Designing a Nanobody Against a Streptomyces Acyl Carrier Protein

A surface that mixes carboxylates with exposed hydrophobic side chains poses a chemical problem: a binder must cover the nonpolar groups without leaving nearby charges stripped of water and unpaired. The largely helical site on this Streptomyces acyl carrier protein was such a surface.

The target sequence was: MSAMYDRLVDLLVDRFEVDRSEIGPDTRFEDLDMDSLFLVELLLVIQSEFKVDIAEDAATPGDTITAVAELIARESAPAATATTAERA

The starting nanobody was: QVQLQESGGGLVQPGGSLRLSCAASGFTFSTIYDSWVRQAPGEGREWVSSINPSGGKTWYADSVKGRFTIARDNVKNTLYLLMDSLKSDDTAVYYCAKRFRDDSGRRLYYWGQGTQVTVSS

Structure prediction before any mutation:
């Protein structure tokens, strides 16, 4: 499992109080009772905490934790990128 | 049916202060964590701050650290955002978001209707 996957799991456990035992590499957000509205906030928190530019609708409840971790890894922008303009 | 109602917004001059409130009604579920999110005119949404159930852990976006304080009153089931040293960039609609665990252990998530904050001279 990637370092980004581990960081995303830590975020879910620490910030969103998900039980670590509920999370595996094939776990989907909907398996954790996380709907599309929850994912909007999750992606906003990820943008802020991980300093990446990810659209609010870049993920769905049918996506796995692994898929979103891969998205974060792909969108990890250079540290100098301005983040005040948020993308849908 | 759960309802979240934000209040405390308004027009304020740069350097001013406001206190936003978010009251929850329509249930007695345990809250898991609470957040403030804002959206400026013509922009996407931005996460502002979060607080855990006990109030012992708080998180802030870099853009508001040192100026904003999140707090909660678990007896009143009310979330607060104390905003100091306001700048024009803080102009936005501010939404509270609350996540609850119901009697079955399911996680429920709600956003309020928003309250307008305008920072203008």
């Amino acid at each position: 499992m990637s370092a980004m996957y581990d960081r995303l799991v830590d975020l879910l456990v620490d910030r969103f109080e998900v039980d670590r035992s509920e999370i595996g590499p094939d776990t989907r957000f909907e398996d954790l009772d996380m709907d599309s509205l929850f994912l909007v906030e999750l992606l906003l928190v990820i943008q802020s905490e991980f300093k990446v530019d990810i659209a609010e609708d870049a993920a769905t409840p049918g996506d796995t934790i692994t898929a979103v971790a891969e998205l974060i890894a792909r969108e990890s922008a250079p540290a100098a990128t301005a983040t005040t303009a948020e993308r849908a | 049916q759960v309802q979240l109602q934000e209040s405390g917004g308004g027009l304020v001059q740069p350097g001013g202060s406001l206190r936003l409130s978010c009251a929850a009604s329509g249930f007695t579920f345990s809250t898991i964590y609470d957040s403030w999110v804002r959206q400026a005119p013509g922009e996407g949404r931005e996460w502002v701050s979060s607080i855990n159930p006990s109030g012992g852990k708080t998180w802030y976006a870099d853009s508001v650290k040192g100026r904003f304080t999140i707090a909660r009153d678990n007896v009143k089931n009310t979330l607060y955002l104390l905003m100091d040293s306001l700048k024009s960039d803080d102009t936005a609609v501010y939404y509270c978001a609350k996540r609850f665990r119901d009697d079955s252990g399911r996680r429920l998530y709600y956003w309020g209707q928003g309250t307008q904050v305008t920072v203008s001279s």

All structures and binding changes described here were predicted by computation, and none was observed experimentally. Each variant carried substitutions in the nanobody and was compared with the parent sequence, the best design up to that point.

1. Y33Q replaced a CDR1 tyrosine that lay against target F16 and E41 and hydrogen-bonded to the latter. The substitution was predicted to be neutral and was not kept. Q33 rested on target R15 instead, while binder R107 reached target F38, which may have offset the loss of the ring.

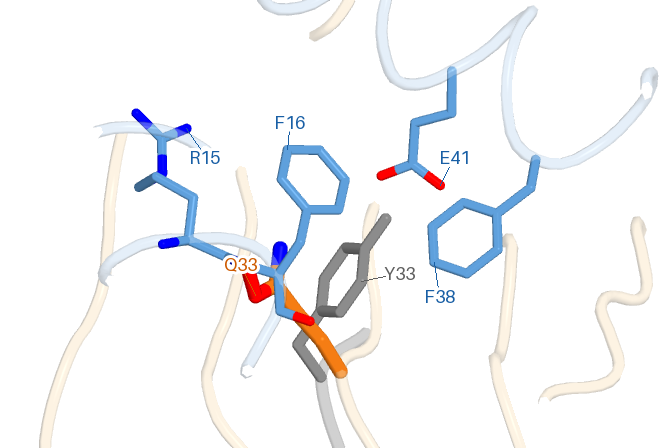
Y33Q is shown with the old side chain gray, the new one orange, and target R15, F16, F38 and E41 blue. In every panel, a dashed line is a polar contact in that particular model; the text counts only contacts that most of the models share.

2. S35D, P53G and R106K altered a serine hydrogen-bonded to target E41, a CDR2 proline against target E17, and a CDR3 arginine grazing target D33. Predicted affinity fell. No reliable binding geometry emerged, so repulsion between the new aspartate and target E41 remained only a plausible contributor.

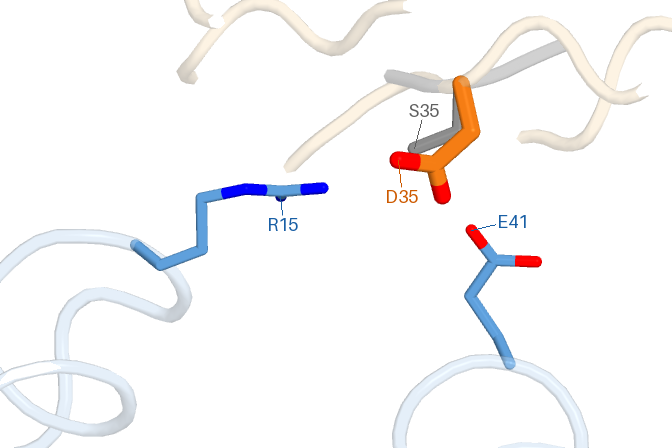
S35D is shown with target R15 and E41.

3. Y33H, W59R and Y109F changed three aromatics: Y33 by target F16 and E41, CDR2's W59 on target R15, and CDR3's Y109 on target L37, F38 and E41. The modelled interaction got weaker. H33 bonded to the target R15 backbone, but both tyrosine hydrogen bonds to E41 were gone. R59 paired with target E49 while approaching the like-charged R15. Either the lost bonds or repulsion could have been responsible.

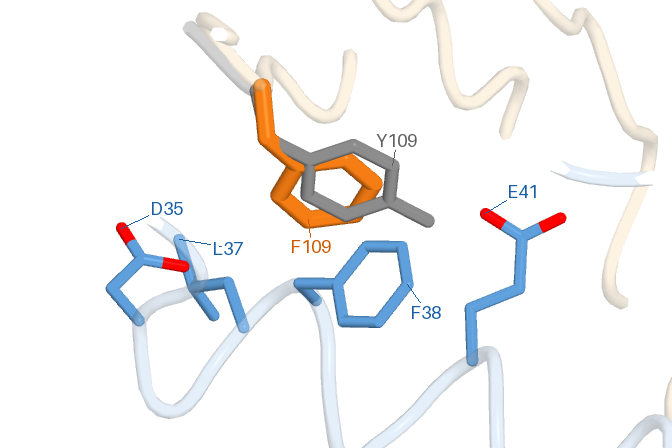
Y109F is shown with target D35, L37, F38 and E41.

4. S35N, P53A and R107L replaced the serine at target E41, the proline at target E17, and a CDR3 arginine that engaged target E22 and the target L32 backbone. The combination was predicted to be strongly deleterious. The complex could not be modelled with confidence, leaving the cause unresolved.

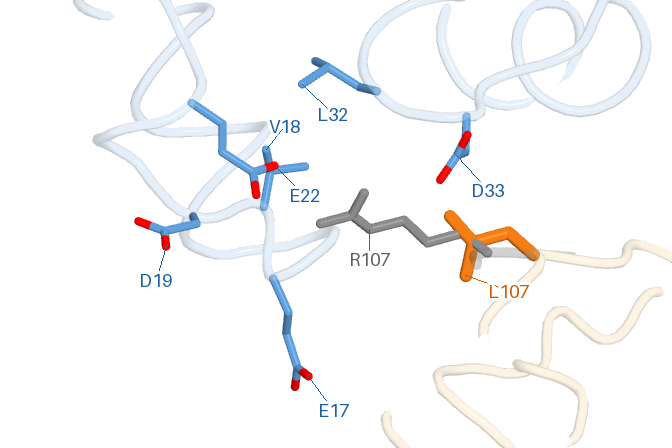
R107L is shown with target E17, V18, D19, E22, L32 and D33.

5. I32L exchanged a CDR1 residue resting on target E17 for its isomer. Predicted affinity was essentially unchanged, and the parent sequence stood. The leucine only brushed E17, and binder Y33 lost contact with target E41, apparently at little net cost in this background.

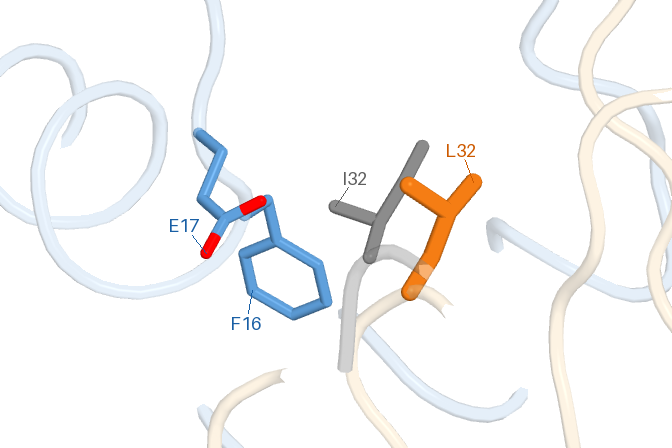
I32L is shown with target F16 and E17.

6. S35T, P53L and R107F revisited the positions facing target E41, E17 and E22, respectively. They were predicted to destabilize the complex. T35 kept a hydrogen bond to E41, but binder Y33 and Y109 lost theirs. L53 made no lasting contact, and F107 merely skimmed the target, without the salt bridge. The loss of polar partners probably contributed.

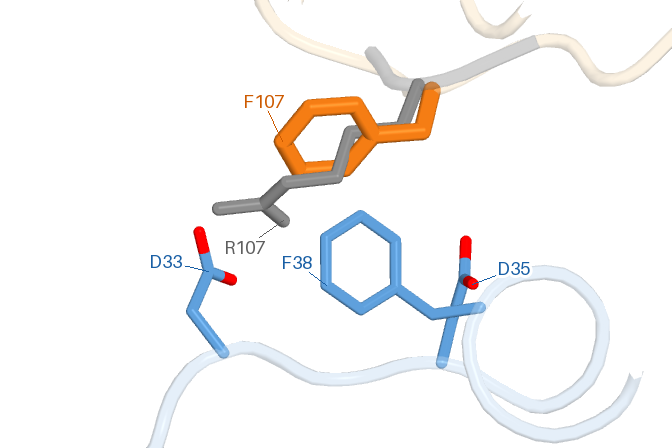
R107F is shown with target D33, D35 and F38, with the old binder superimposed on the new pose.

7. T28N, I32L and G55K combined the isomer swap beside target E17 with changes at CDR1 and CDR2 positions that had no stable contact. Predicted affinity rose, and this variant became the parent sequence. N28 stayed free, binder L32 lay on E17, and K55 hydrogen-bonded to the target V13 backbone. Binder N52 and S54 also gained bonds to E17. Because I32L alone had been neutral, better engagement of CDR2 was a reasonable explanation, although no substitution could be credited individually.

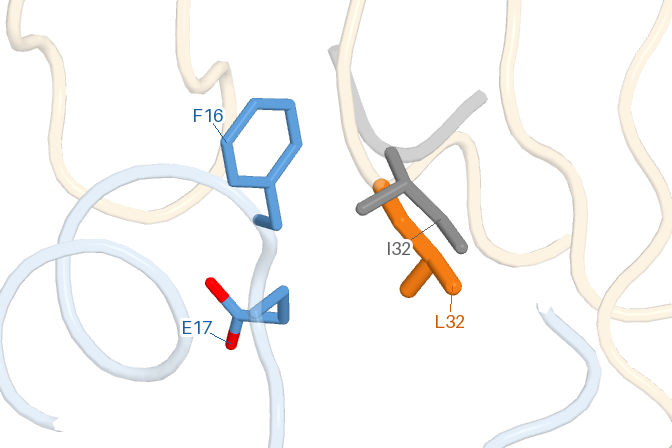
I32L is shown beside target F16 and E17.

8. Y33Q was made in the new parent sequence, where the tyrosine touched target R15, F16 and E41 and bonded to E41. It was predicted to be deleterious. Q33 engaged only R15, and although binder R99 reached F16 and E41, binder S54 lost its bond to target E17. The tyrosine's value apparently depended on the surrounding sequence.

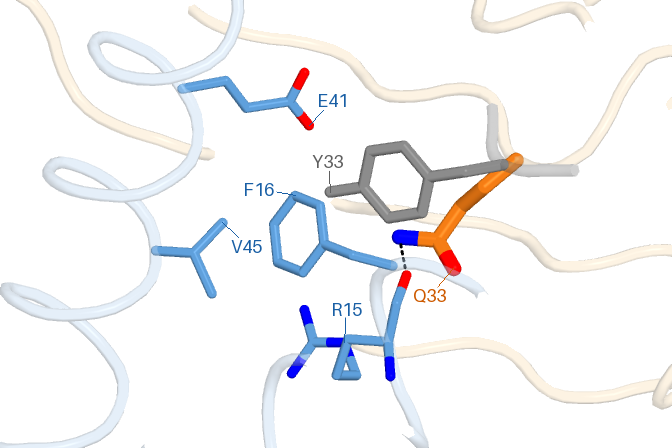
Y33Q is shown with target R15, F16, E41 and V45.

9. Y33Q, F100V and D103S removed the same tyrosine along with two CDR3 side chains that lacked persistent contacts. The modelled interaction weakened. Q33 held only the target R15 backbone, V100 and S103 stayed off the target, and binder K55 released target V13. Losing the tyrosine could have been sufficient, as in variant 8.

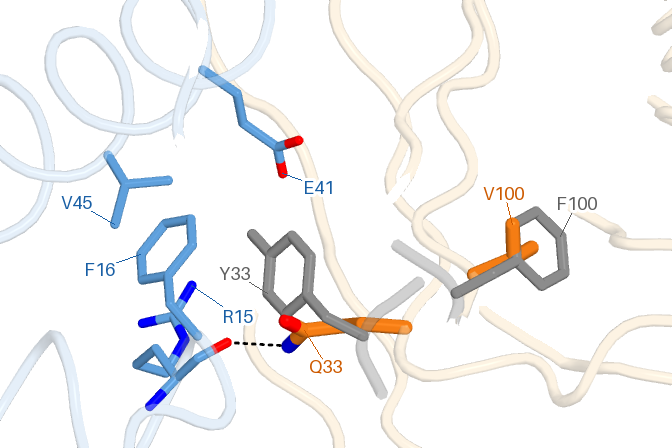
Y33Q and F100V are shown with target R15, F16, E41 and V45.

10. F29L shortened a CDR1 residue with no sustained target contact. The substitution was predicted to stabilize the complex and was carried forward. L29 also stayed off the target, but binder K55 traded its bond to target V13 for a salt bridge with target E17, and binder R99 bonded to the target F16 backbone. The effect was presumably indirect, perhaps through loop packing.

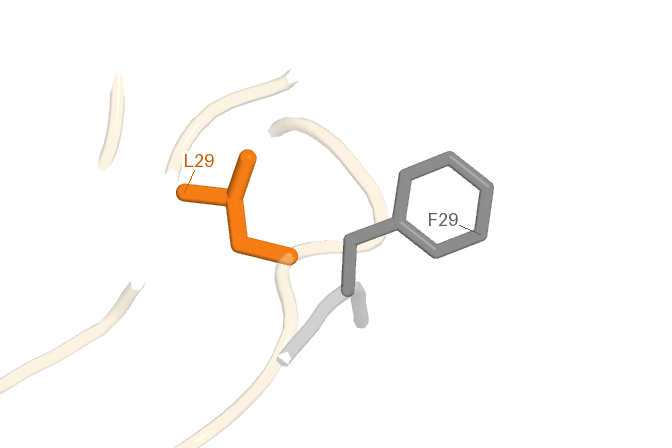
F29L is shown with no target residue close enough to draw.

11. Y33Q was applied to the L29 parent sequence, whose tyrosine still spanned target R15, F16 and E41. Predicted affinity fell sharply. Glutamine scarcely reached those residues, binder V37 left E41, and binder N52 lost its bond to the R15 backbone. The ring seemed to support neighboring contacts in this background.

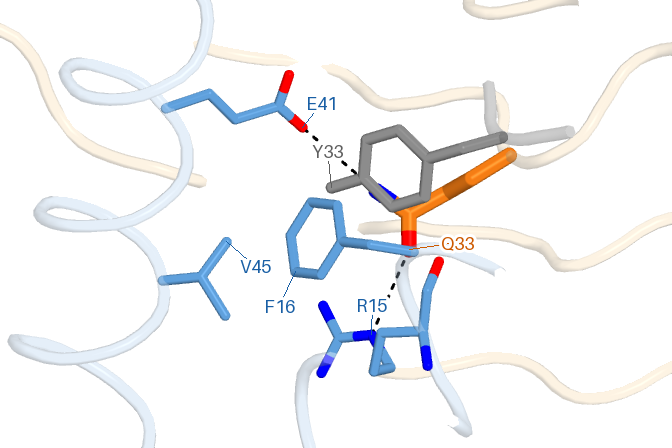
Y33Q is shown among target R15, F16, E41 and V45.

12. K55V replaced the lysine that lay along target D14 and paired with target E17. The modelled interaction got much weaker. V55 made no lasting contact, and binder Y33 and V37 both came away from target E41. A short, uncharged side chain probably could not reach this acidic edge, and the disturbance appeared to spread.

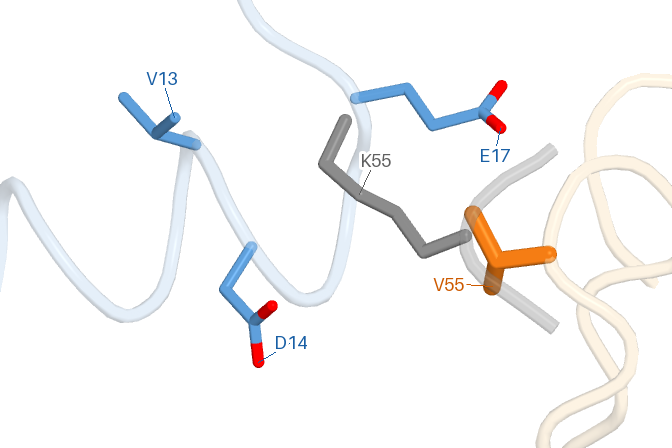
K55V is shown with target V13, D14 and E17.

13. S35N, S54P and R107K changed serines bonded to target E41 and E17 and an arginine paired with target E22 and D33. They were predicted to destabilize the complex severely. N35, P54 and K107 still touched E41, E17 and D33, respectively, but without hydrogen bonds or salt bridges. Covering carboxylates without bonding to them was a likely cost, although each substitution's share was unknown.

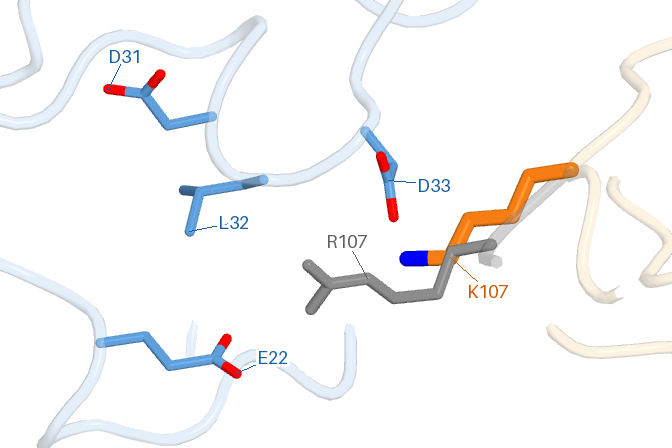
R107K is shown with target E22, D31, L32 and D33.

14. L29F, L32I and D34E reversed two earlier substitutions and lengthened a CDR1 aspartate. Of these positions, only 32 had touched the target, at E17. The set was predicted to be neutral and was not adopted. I32 kept that contact, while F29 and E34 made none. The bonds gained in variant 10 disappeared and binder R99 found the target D33 backbone, suggesting that those bonds were replaceable.

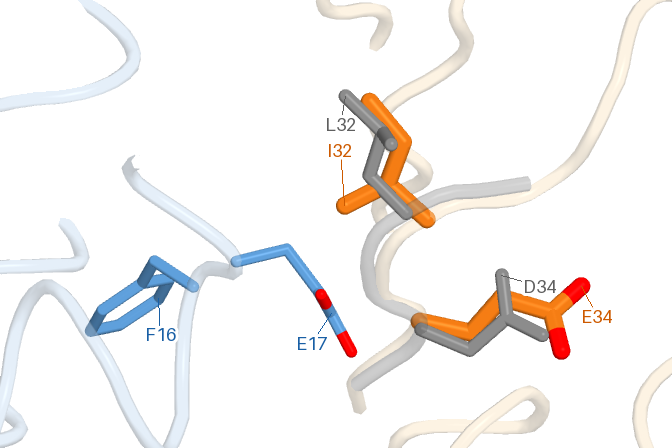
L32I and D34E are shown with target F16 and E17.

15. S30I placed a branched hydrophobic residue at a CDR1 position with no stable target contact. It was predicted to be beneficial and entered the parent sequence. I30 made no steady contact either, and binder R107 lost a backbone hydrogen bond to target D33. The contacts did not explain the gain.

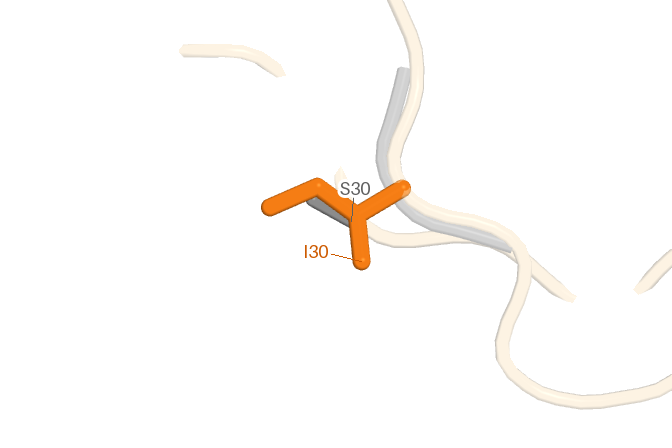
S30I is shown with no target residue near enough to include.

16. S35M replaced the small CDR1 side chain whose hydroxyl bonded to target E41. Predicted affinity dropped steeply. M35 pressed against E41 without a hydrogen bond, and binder Y33 lost its hold on that residue. This single substitution suggested a need for a small hydrogen-bond donor, consistent with the earlier combinations that changed S35.

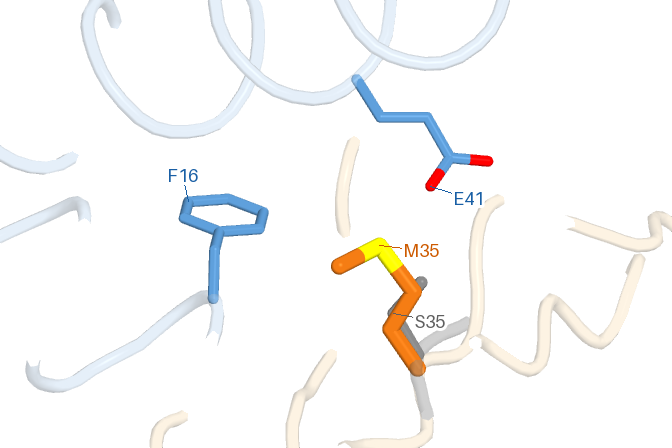
S35M is shown with target F16 and E41.

17. Y109R replaced the tyrosine that covered target L37 and F38 and bonded to target E41. The substitution was predicted to be highly deleterious. R109 still touched both hydrophobic residues and formed a salt bridge with E41, but binder Y33 lost its bond to E41 and binder V37 its contact. The new ion pair apparently could not replace the aromatic ring and the arrangement around it.

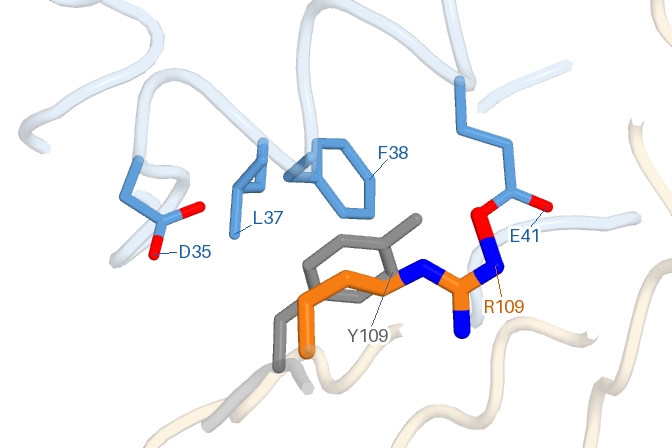
Y109R is shown with target D35, L37, F38 and E41.

18. S50N enlarged a CDR2 serine that lightly touched target R15 and E41. The modelled interaction became weaker. N50 lay against R15 and hydrogen-bonded to it, while binder R45 left target L44 and binder R99 released the target F16 backbone. The added bulk may have shifted the nanobody's seating.

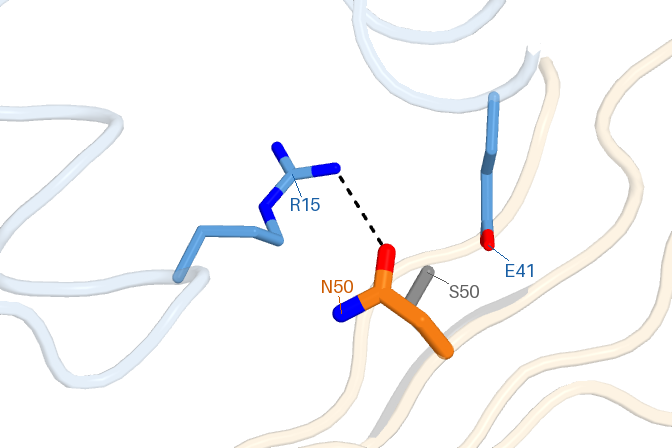
S50N is shown with target R15 and E41.

The best design was variant 15, which carried T28N, F29L, S30I, I32L and G55K. Its predicted affinity was far higher than that of the starting nanobody, and its interface was modelled with confidence.

Its sequence was: QVQLQESGGGLVQPGGSLRLSCAASGFNLITLYDSWVRQAPGEGREWVSSINPSKGKTWYADSVKGRFTIARDNVKNTLYLLMDSLKSDDTAVYYCAKRFRDDSGRRLYYWGQGTQVTVSS

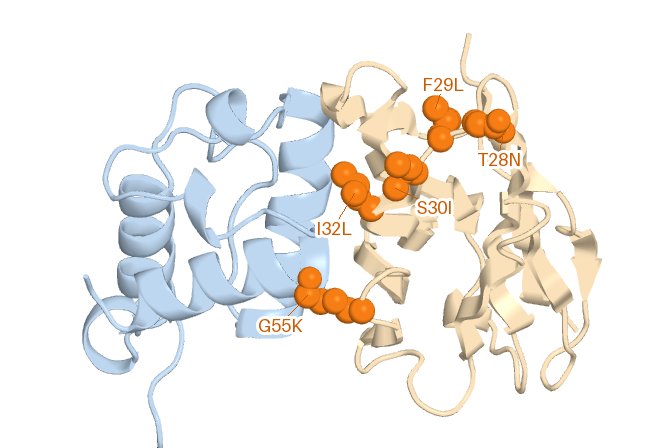
The whole final complex is shown with the target pale blue, the binder pale orange, and side chains that differ from the start as orange spheres.

Overall, the predictions favored surrounding target E41 with neutral hydroxyl groups: a small serine at binder position 35 and tyrosines at 33 and 109, whose rings also covered target F16, L37 and F38. At the acidic edges they favored long cations, with binder K55 near target D14 and E17, helped by the donors N52 and S54. Binder R107 paired with target E22 and D33, although it was never changed alone. In the framework, binder R45, W47 and W111 covered the target helix bearing L37 and L44, but went untested. Aliphatic residues at binder positions 29 and 30 were favored despite lacking steady contact with the target.

The predictions disfavored enlarging binder S35 or S50, exchanging K55 for a short hydrophobic residue, and replacing either tyrosine in the improved designs. A new hydrogen bond or salt bridge did not raise predicted affinity when the contacts around target E41 were lost along the way.